# A nanobody against a dinitrogenase iron-molybdenum cofactor protein

A loop arginine stands out at this site, placing a positive charge near an alanine-rich stretch of helix. It belongs to the target, a dinitrogenase iron-molybdenum cofactor protein from Methanomicrobiales.

Target sequence: MMVCVTSKGPGPDDLAEERFGRSPYFLFRDTEGGEWSSVANEFADAAGGVGPRAAQVLIDRGARVLITGNVGGNALAVIQAAGIEIYMYRESGTAGDAFQKFTAGQLKKFA

Starting nanobody: DVQLVESGGGLVQAGGSLRLSCAASGFTFGDYLMYWGRQAPGKGREWVSGINEGGSATAYASSVKGRFTISRDNAKNTLYLQMNNLKPEDTALYYCAKRSNERPGHDYWGQGTQVTVSS

All structures and outcomes here are computed predictions, and real binding may differ. Numbering is sequential along each chain rather than following an antibody scheme.

Initially that arginine, target R64, forms a salt bridge with binder D107, while CDR2 and nearby framework residues cover target A77, A81 and A82. Each step makes swaps in the parent sequence, the best binder so far.

## CDR2 and the alanine-rich helix

Problem 1. Binder G50 in CDR2 grazes target A81. What does G50V do?

Solution. It scores below the parent sequence and is dropped. No reliable pose emerges, possibly because a branched side chain lacks room against the helix.

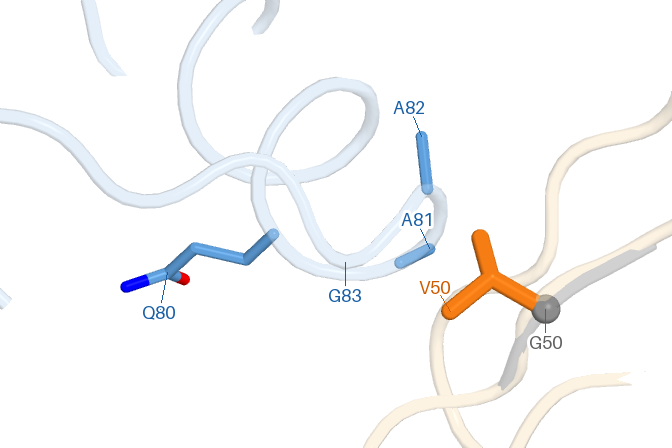
G50V overlaid on the parent's pose near target Q80, A81, A82 and G83, with the old residue gray, the new orange and the target blue. Only one of the repeated predictions is pictured each time, with dashes for its possible hydrogen bonds; the text follows the consensus of the predictions, so the two can differ.

Problem 2. Binder N52 in CDR2 brushes target A81, and H106 in CDR3 has no stable contact. How do N52R and H106R fare together?

Solution. The pair ranks better and is kept. R52 lies against target Q80 and A81 and hydrogen-bonds to Q80. Binder R103 reaches target K109, and the backbones of binder S62 and G105 hydrogen-bond to target D60 and R64, respectively. The long reach of R52 plausibly helps, although neither swap is tested alone.

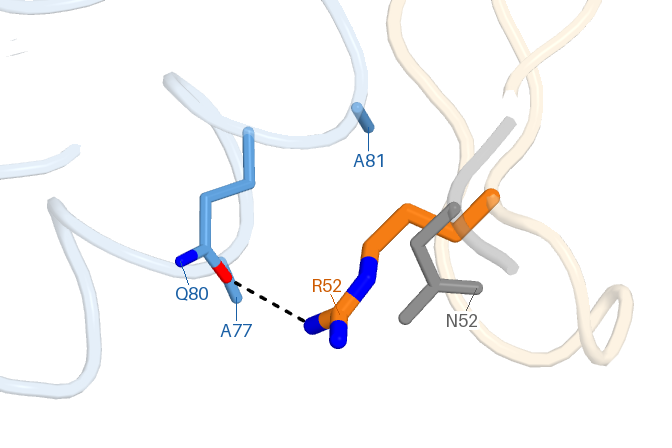
N52R beside target A77, Q80 and A81.

Problem 3. Binder A59 in CDR2 rests on target A81 and A82. What follows from A59M?

Solution. The swap is predicted to be severely damaging, so A59 stays. The binder cannot be placed with confidence, suggesting that methionine overfills a close fit between alanines.

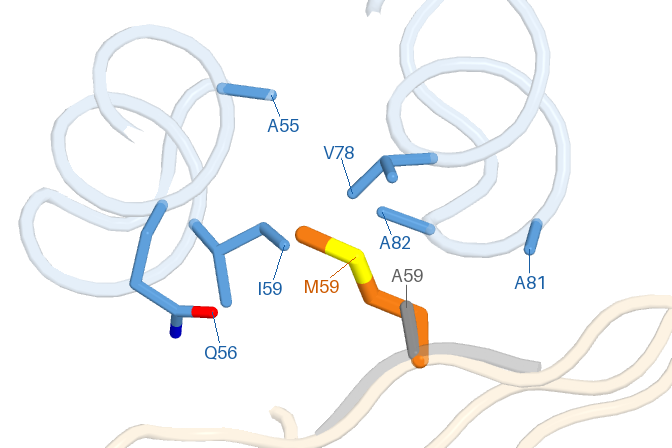
A59M overlaid on the parent's pose near target I59, V78, A81 and A82.

## CDR3 and CDR2 across the site

Problem 4. Binder P104 in CDR3 sits against target M1. How does P104W compare?

Solution. It is predicted to be beneficial and joins the parent sequence. W104 contacts target M1 and F102, and binder L33 gains contact with target G83. The broad hydrophobic ring apparently outweighs the losses: binder R99 and G105 give up hydrogen bonds to target G83 and R64, and binder R103 leaves target K109.

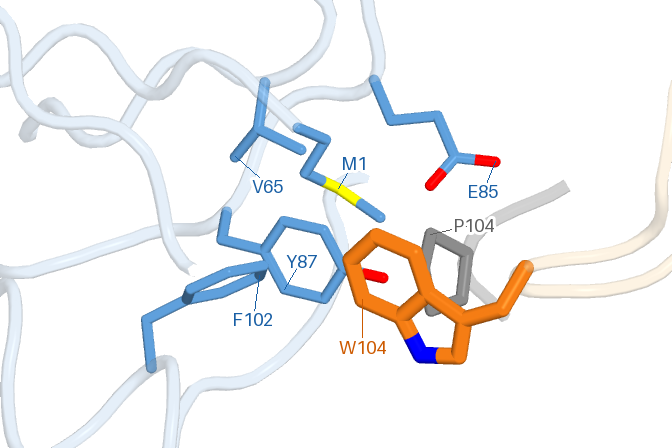
P104W beside target M1, V65, Y87 and F102.

Problem 5. Binder R52 engages target Q80 and A81, W104 covers target M1 and F102, and D107 now only skims target R64. What happens with R52Y, W104V and D107W?

Solution. The combination ranks far worse and is discarded. It yields no dependable pose. Losing arginine's hydrogen bond, the large ring or the negative charge could each contribute.

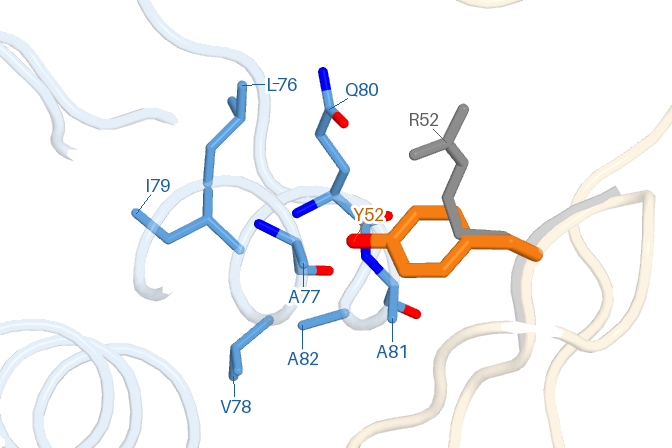
R52Y overlaid on the parent's pose near target A77, Q80 and A81.

Problem 6. Binder A59 still meets target A81 and A82. What is the effect of A59F?

Solution. It scores far below the parent sequence, which stands. The pose is uncertain, and since both flexible methionine and rigid phenylalanine fare badly, size is the likely obstacle.

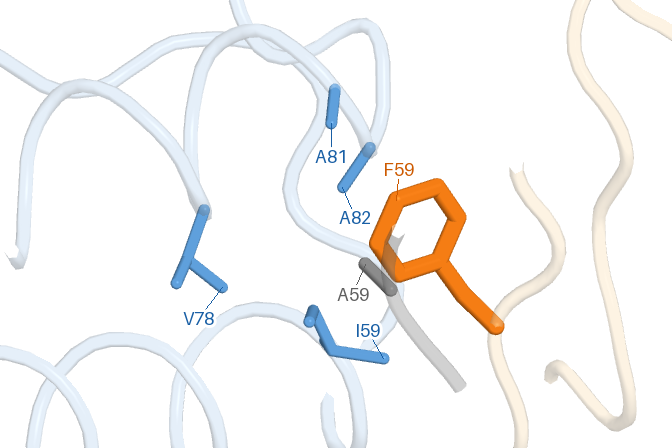
A59F beside target I59, V78, A81 and A82.

## The rim of the interface

Problem 7. Binder E102 in CDR3 has no lasting target contact. What does the charge reversal E102K do?

Solution. It is predicted to be neutral and is not adopted. K102 grazes target E85, while binder R99 and W104 lose packing against target G83 and F102, respectively. The position is probably too peripheral for its charge to matter much.

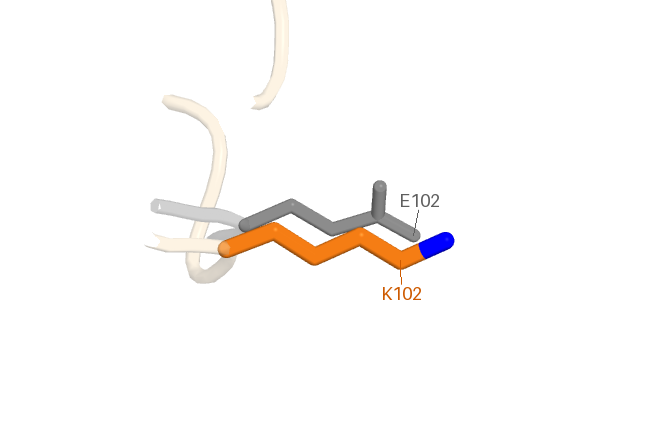
E102K, with no target residue close enough to draw.

Problem 8. Binder S56 in CDR2 also lacks a steady partner. Where does S56D rank?

Solution. It ranks better and is carried forward. D56 makes no steady contact either, but binder R52 gains packing against target A77, while binder W104 loses target F102. The effect may be indirect, as the contacts do not clearly explain it.

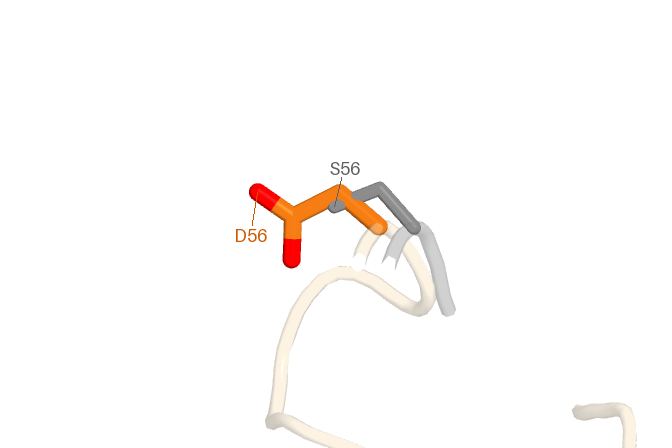
S56D, with no target residue close enough to draw.

## CDR2 along target A77 and A81

Problem 9. Binder G50 and I51 lightly touch target A81, while R52 spans target A77, Q80 and A81. What comes of G50V, I51W and R52I?

Solution. Together they are predicted to be strongly deleterious and are dropped. No convincing pose forms. G50V is already unfavorable alone, and added bulk at 51 or loss of the hydrogen bond to target Q80 may compound it.

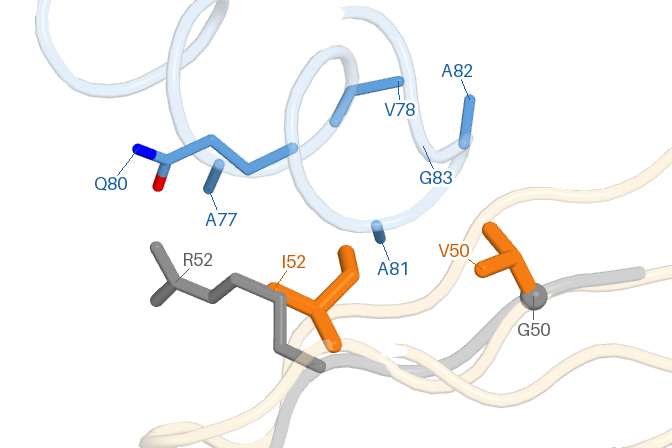
R52I and G50V overlaid on the parent's pose near target A77, Q80, A81 and A82.

Problem 10. Binder A57 leans on target A77. How does A57R fare?

Solution. It ranks worse, so A57 remains. R57 still meets target A77, but binder R52 no longer does, and binder R103 loses a hydrogen bond to the backbone of target F102. The arginines at 52 and 57 may crowd or repel each other.

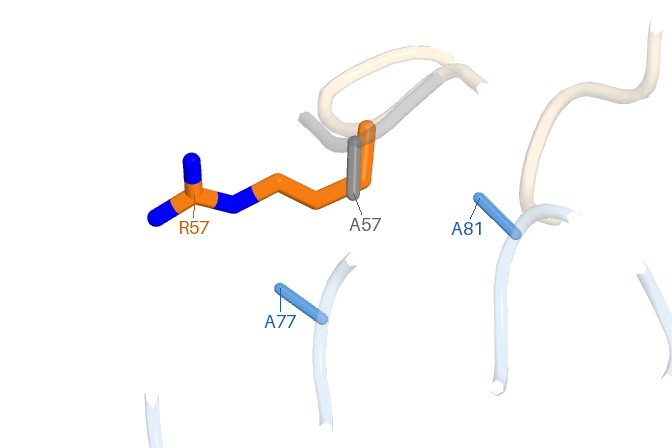
A57R beside target A77 and A81.

Problem 11. Binder T58 makes glancing contact with target A81. What does T58V change?

Solution. The swap is predicted to be tolerated, with no gain, and is not kept. Similarly sized V58 touches target A81 just as lightly, suggesting that threonine's hydroxyl contributes little.

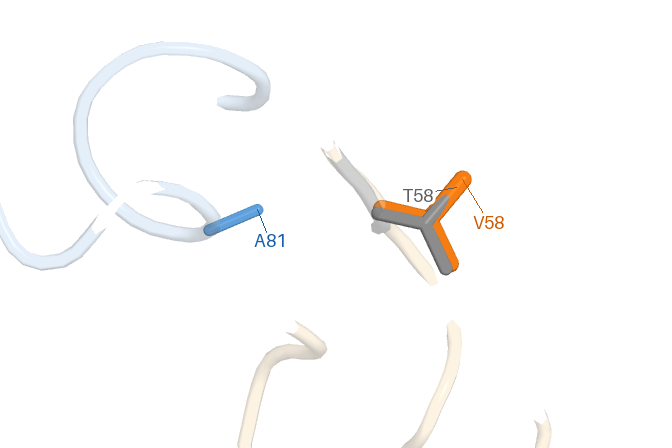
T58V beside target A81.

## Target R64 and its surroundings

Problem 12. Binder A57 contacts target A77. Binder R99 in CDR3 lies against target G83 and the like-charged R64, and hydrogen-bonds to the backbone of target A82. What do A57S and R99Y do?

Solution. They score far below the parent sequence and are set aside. The pose is unresolved, so the cause is unclear. Any relief of charge repulsion apparently fails to offset changes in packing and hydrogen bonding.

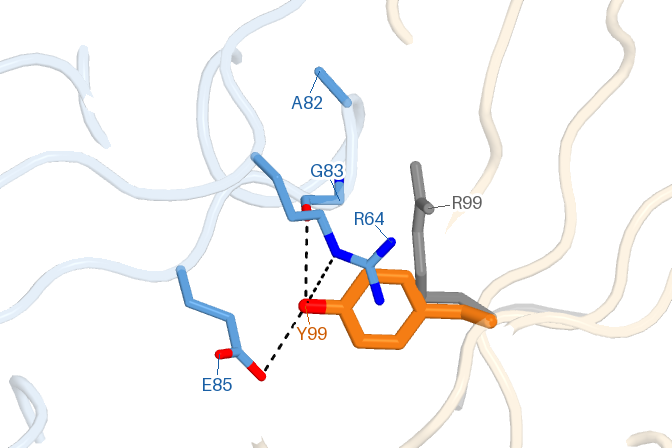
R99Y beside target R64, A82, G83 and E85.

Problem 13. Binder E102 still has no stable partner. How does E102K fare now that the parent sequence carries D56?

Solution. It scores about level, and E102 stays. K102 makes no steady target contact, again suggesting a position indifferent to this charge reversal.

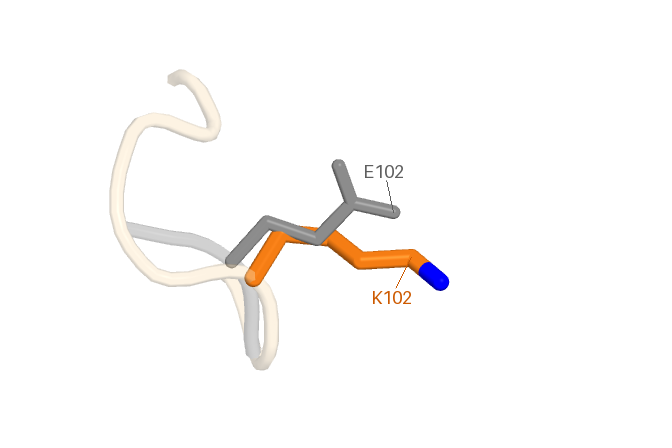
E102K, with no target residue near enough to show.

Problem 14. Binder D107 in CDR3 just reaches target R64. What results from D107S?

Solution. The swap is predicted to be deleterious and is dropped. S107 has no steady contact, binder R99 and R103 lose packing against target R64 and Y87, and binder S62 loses its backbone hydrogen bond to target D60. Even a loosely placed acid may ease repulsion between binder R99 and target R64.

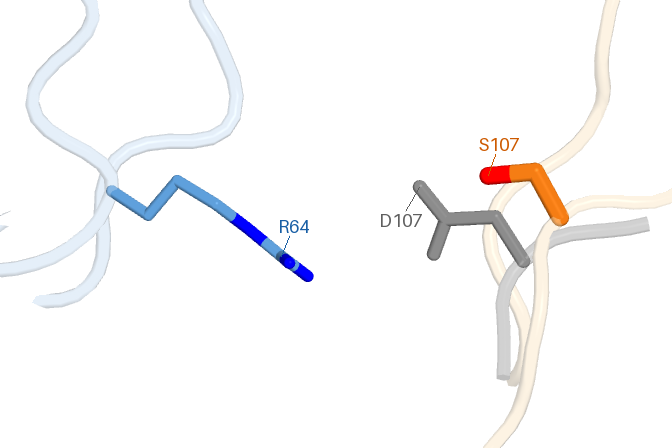
D107S beside target R64.

## The patch around target M1 and the helix face

Problem 15. Binder G50 skims target A81. Binder R103 in CDR3 rests on target Y87 and F102, hydrogen-bonding to the latter's backbone. How do G50L and R103T compare with the parent sequence?

Solution. They rank far worse, and neither is kept. There is no trustworthy pose. Crowding at 50 would agree with G50V, but this step cannot separate that from the shortening at 103.

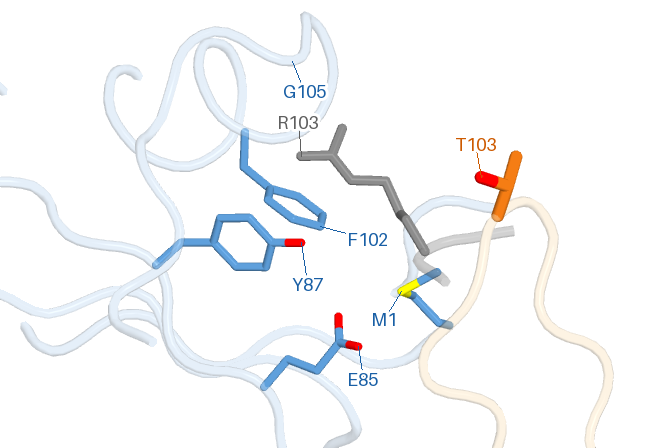
R103T overlaid on the parent's pose near target M1, E85, Y87 and F102.

Problem 16. Binder T58 brushes target A81, N101 in CDR3 brushes target K109, and R103 contacts target Y87 and F102. What follows from T58N, N101R and R103I?

Solution. The set is predicted to be advantageous and enters the parent sequence. N58 and R101 keep the same faint contacts, whereas I103 settles against target M1, R64, V65 and E85, and binder W104 regains target F102. Hydrophobic packing by isoleucine is a plausible cause, though no swap is isolated.

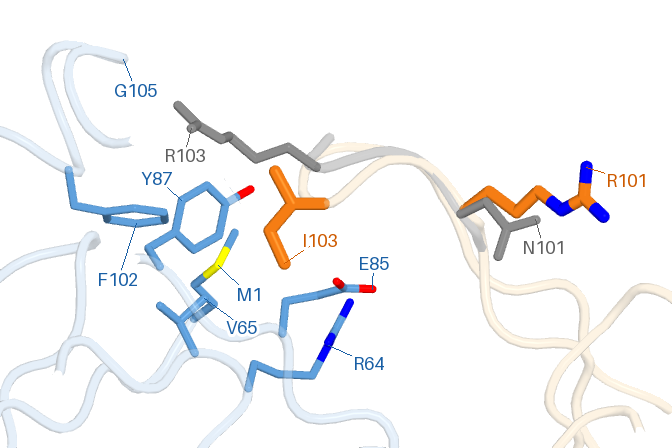
R103I and N101R with target M1, R64, V65, E85, Y87 and F102.

Problem 17. Binder R52 lies along target A77, Q80 and A81, N58 grazes target A81, and R99 presses against target R64. What happens with R52I, N58Y and R99E?

Solution. The step is predicted to be highly damaging and is discarded. Although glutamate could in principle pair with target R64, no reliable pose appears. Every variant replacing R52 fares badly, but each carries other swaps too.

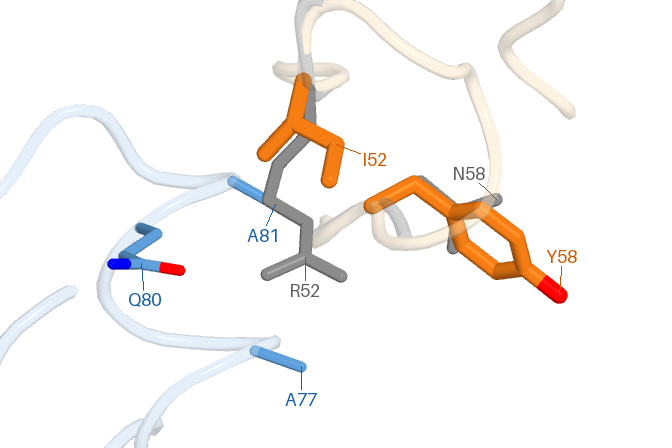
R52I and N58Y overlaid on the parent's pose near target A77, Q80 and A81.

Problem 18. Binder I103 nestles against target M1, R64, V65 and E85. What does I103M do?

Solution. It scores below the parent sequence, so I103 stays. M103 keeps target M1, V65 and E85 but trades R64 for Y87, and binder W104 loses target T31 and F102. Compact, branched isoleucine may position the neighboring tryptophan better.

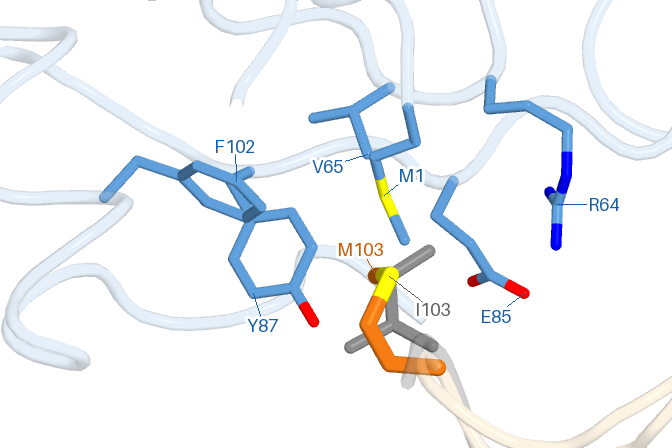
I103M beside target M1, R64, V65, E85, Y87 and F102.

## The whole interface

The best design carries N52R, S56D, T58N, N101R, R103I, P104W and H106R. It ranks far better than the start, and its interface is predicted with confidence.

Final sequence: DVQLVESGGGLVQAGGSLRLSCAASGFTFGDYLMYWGRQAPGKGREWVSGIREGGDANAYASSVKGRFTISRDNAKNTLYLQMNNLKPEDTALYYCAKRSREIWGRDYWGQGTQVTVSS

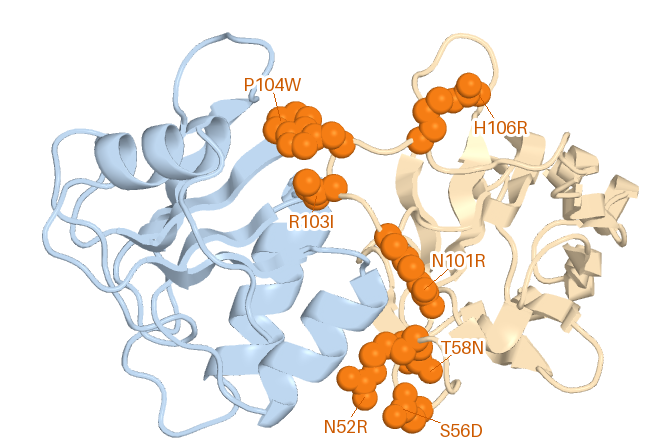
The final complex, with the target pale blue, the binder pale orange and side chains that differ from the start as orange spheres.

Against the target's alanine-rich helix, the predictions favor small binder residues: G50, A57 and A59. Beside them they favor a long hydrogen-bond donor, R52, reaching target Q80, and aspartate at 56 for unclear reasons. Untested contacts also support the modelled interface, with binder L33 on target A81 and G83, binder W47 on target I59 and A82, and binder Y60, S62 and K65 hydrogen-bonding to target Q56.

In CDR3, the predictions favor branched, hydrophobic I103 and aromatic W104 over the patch around target M1, with acidic D107 near target R64. Binder positions 58 and 102 appear more permissive. The predictions argue against added bulk at 50, 57 or 59, methionine at 103 and removal of the acid at 107. Replacing binder R52 or R99 also looks risky, though that evidence comes only from combined swaps.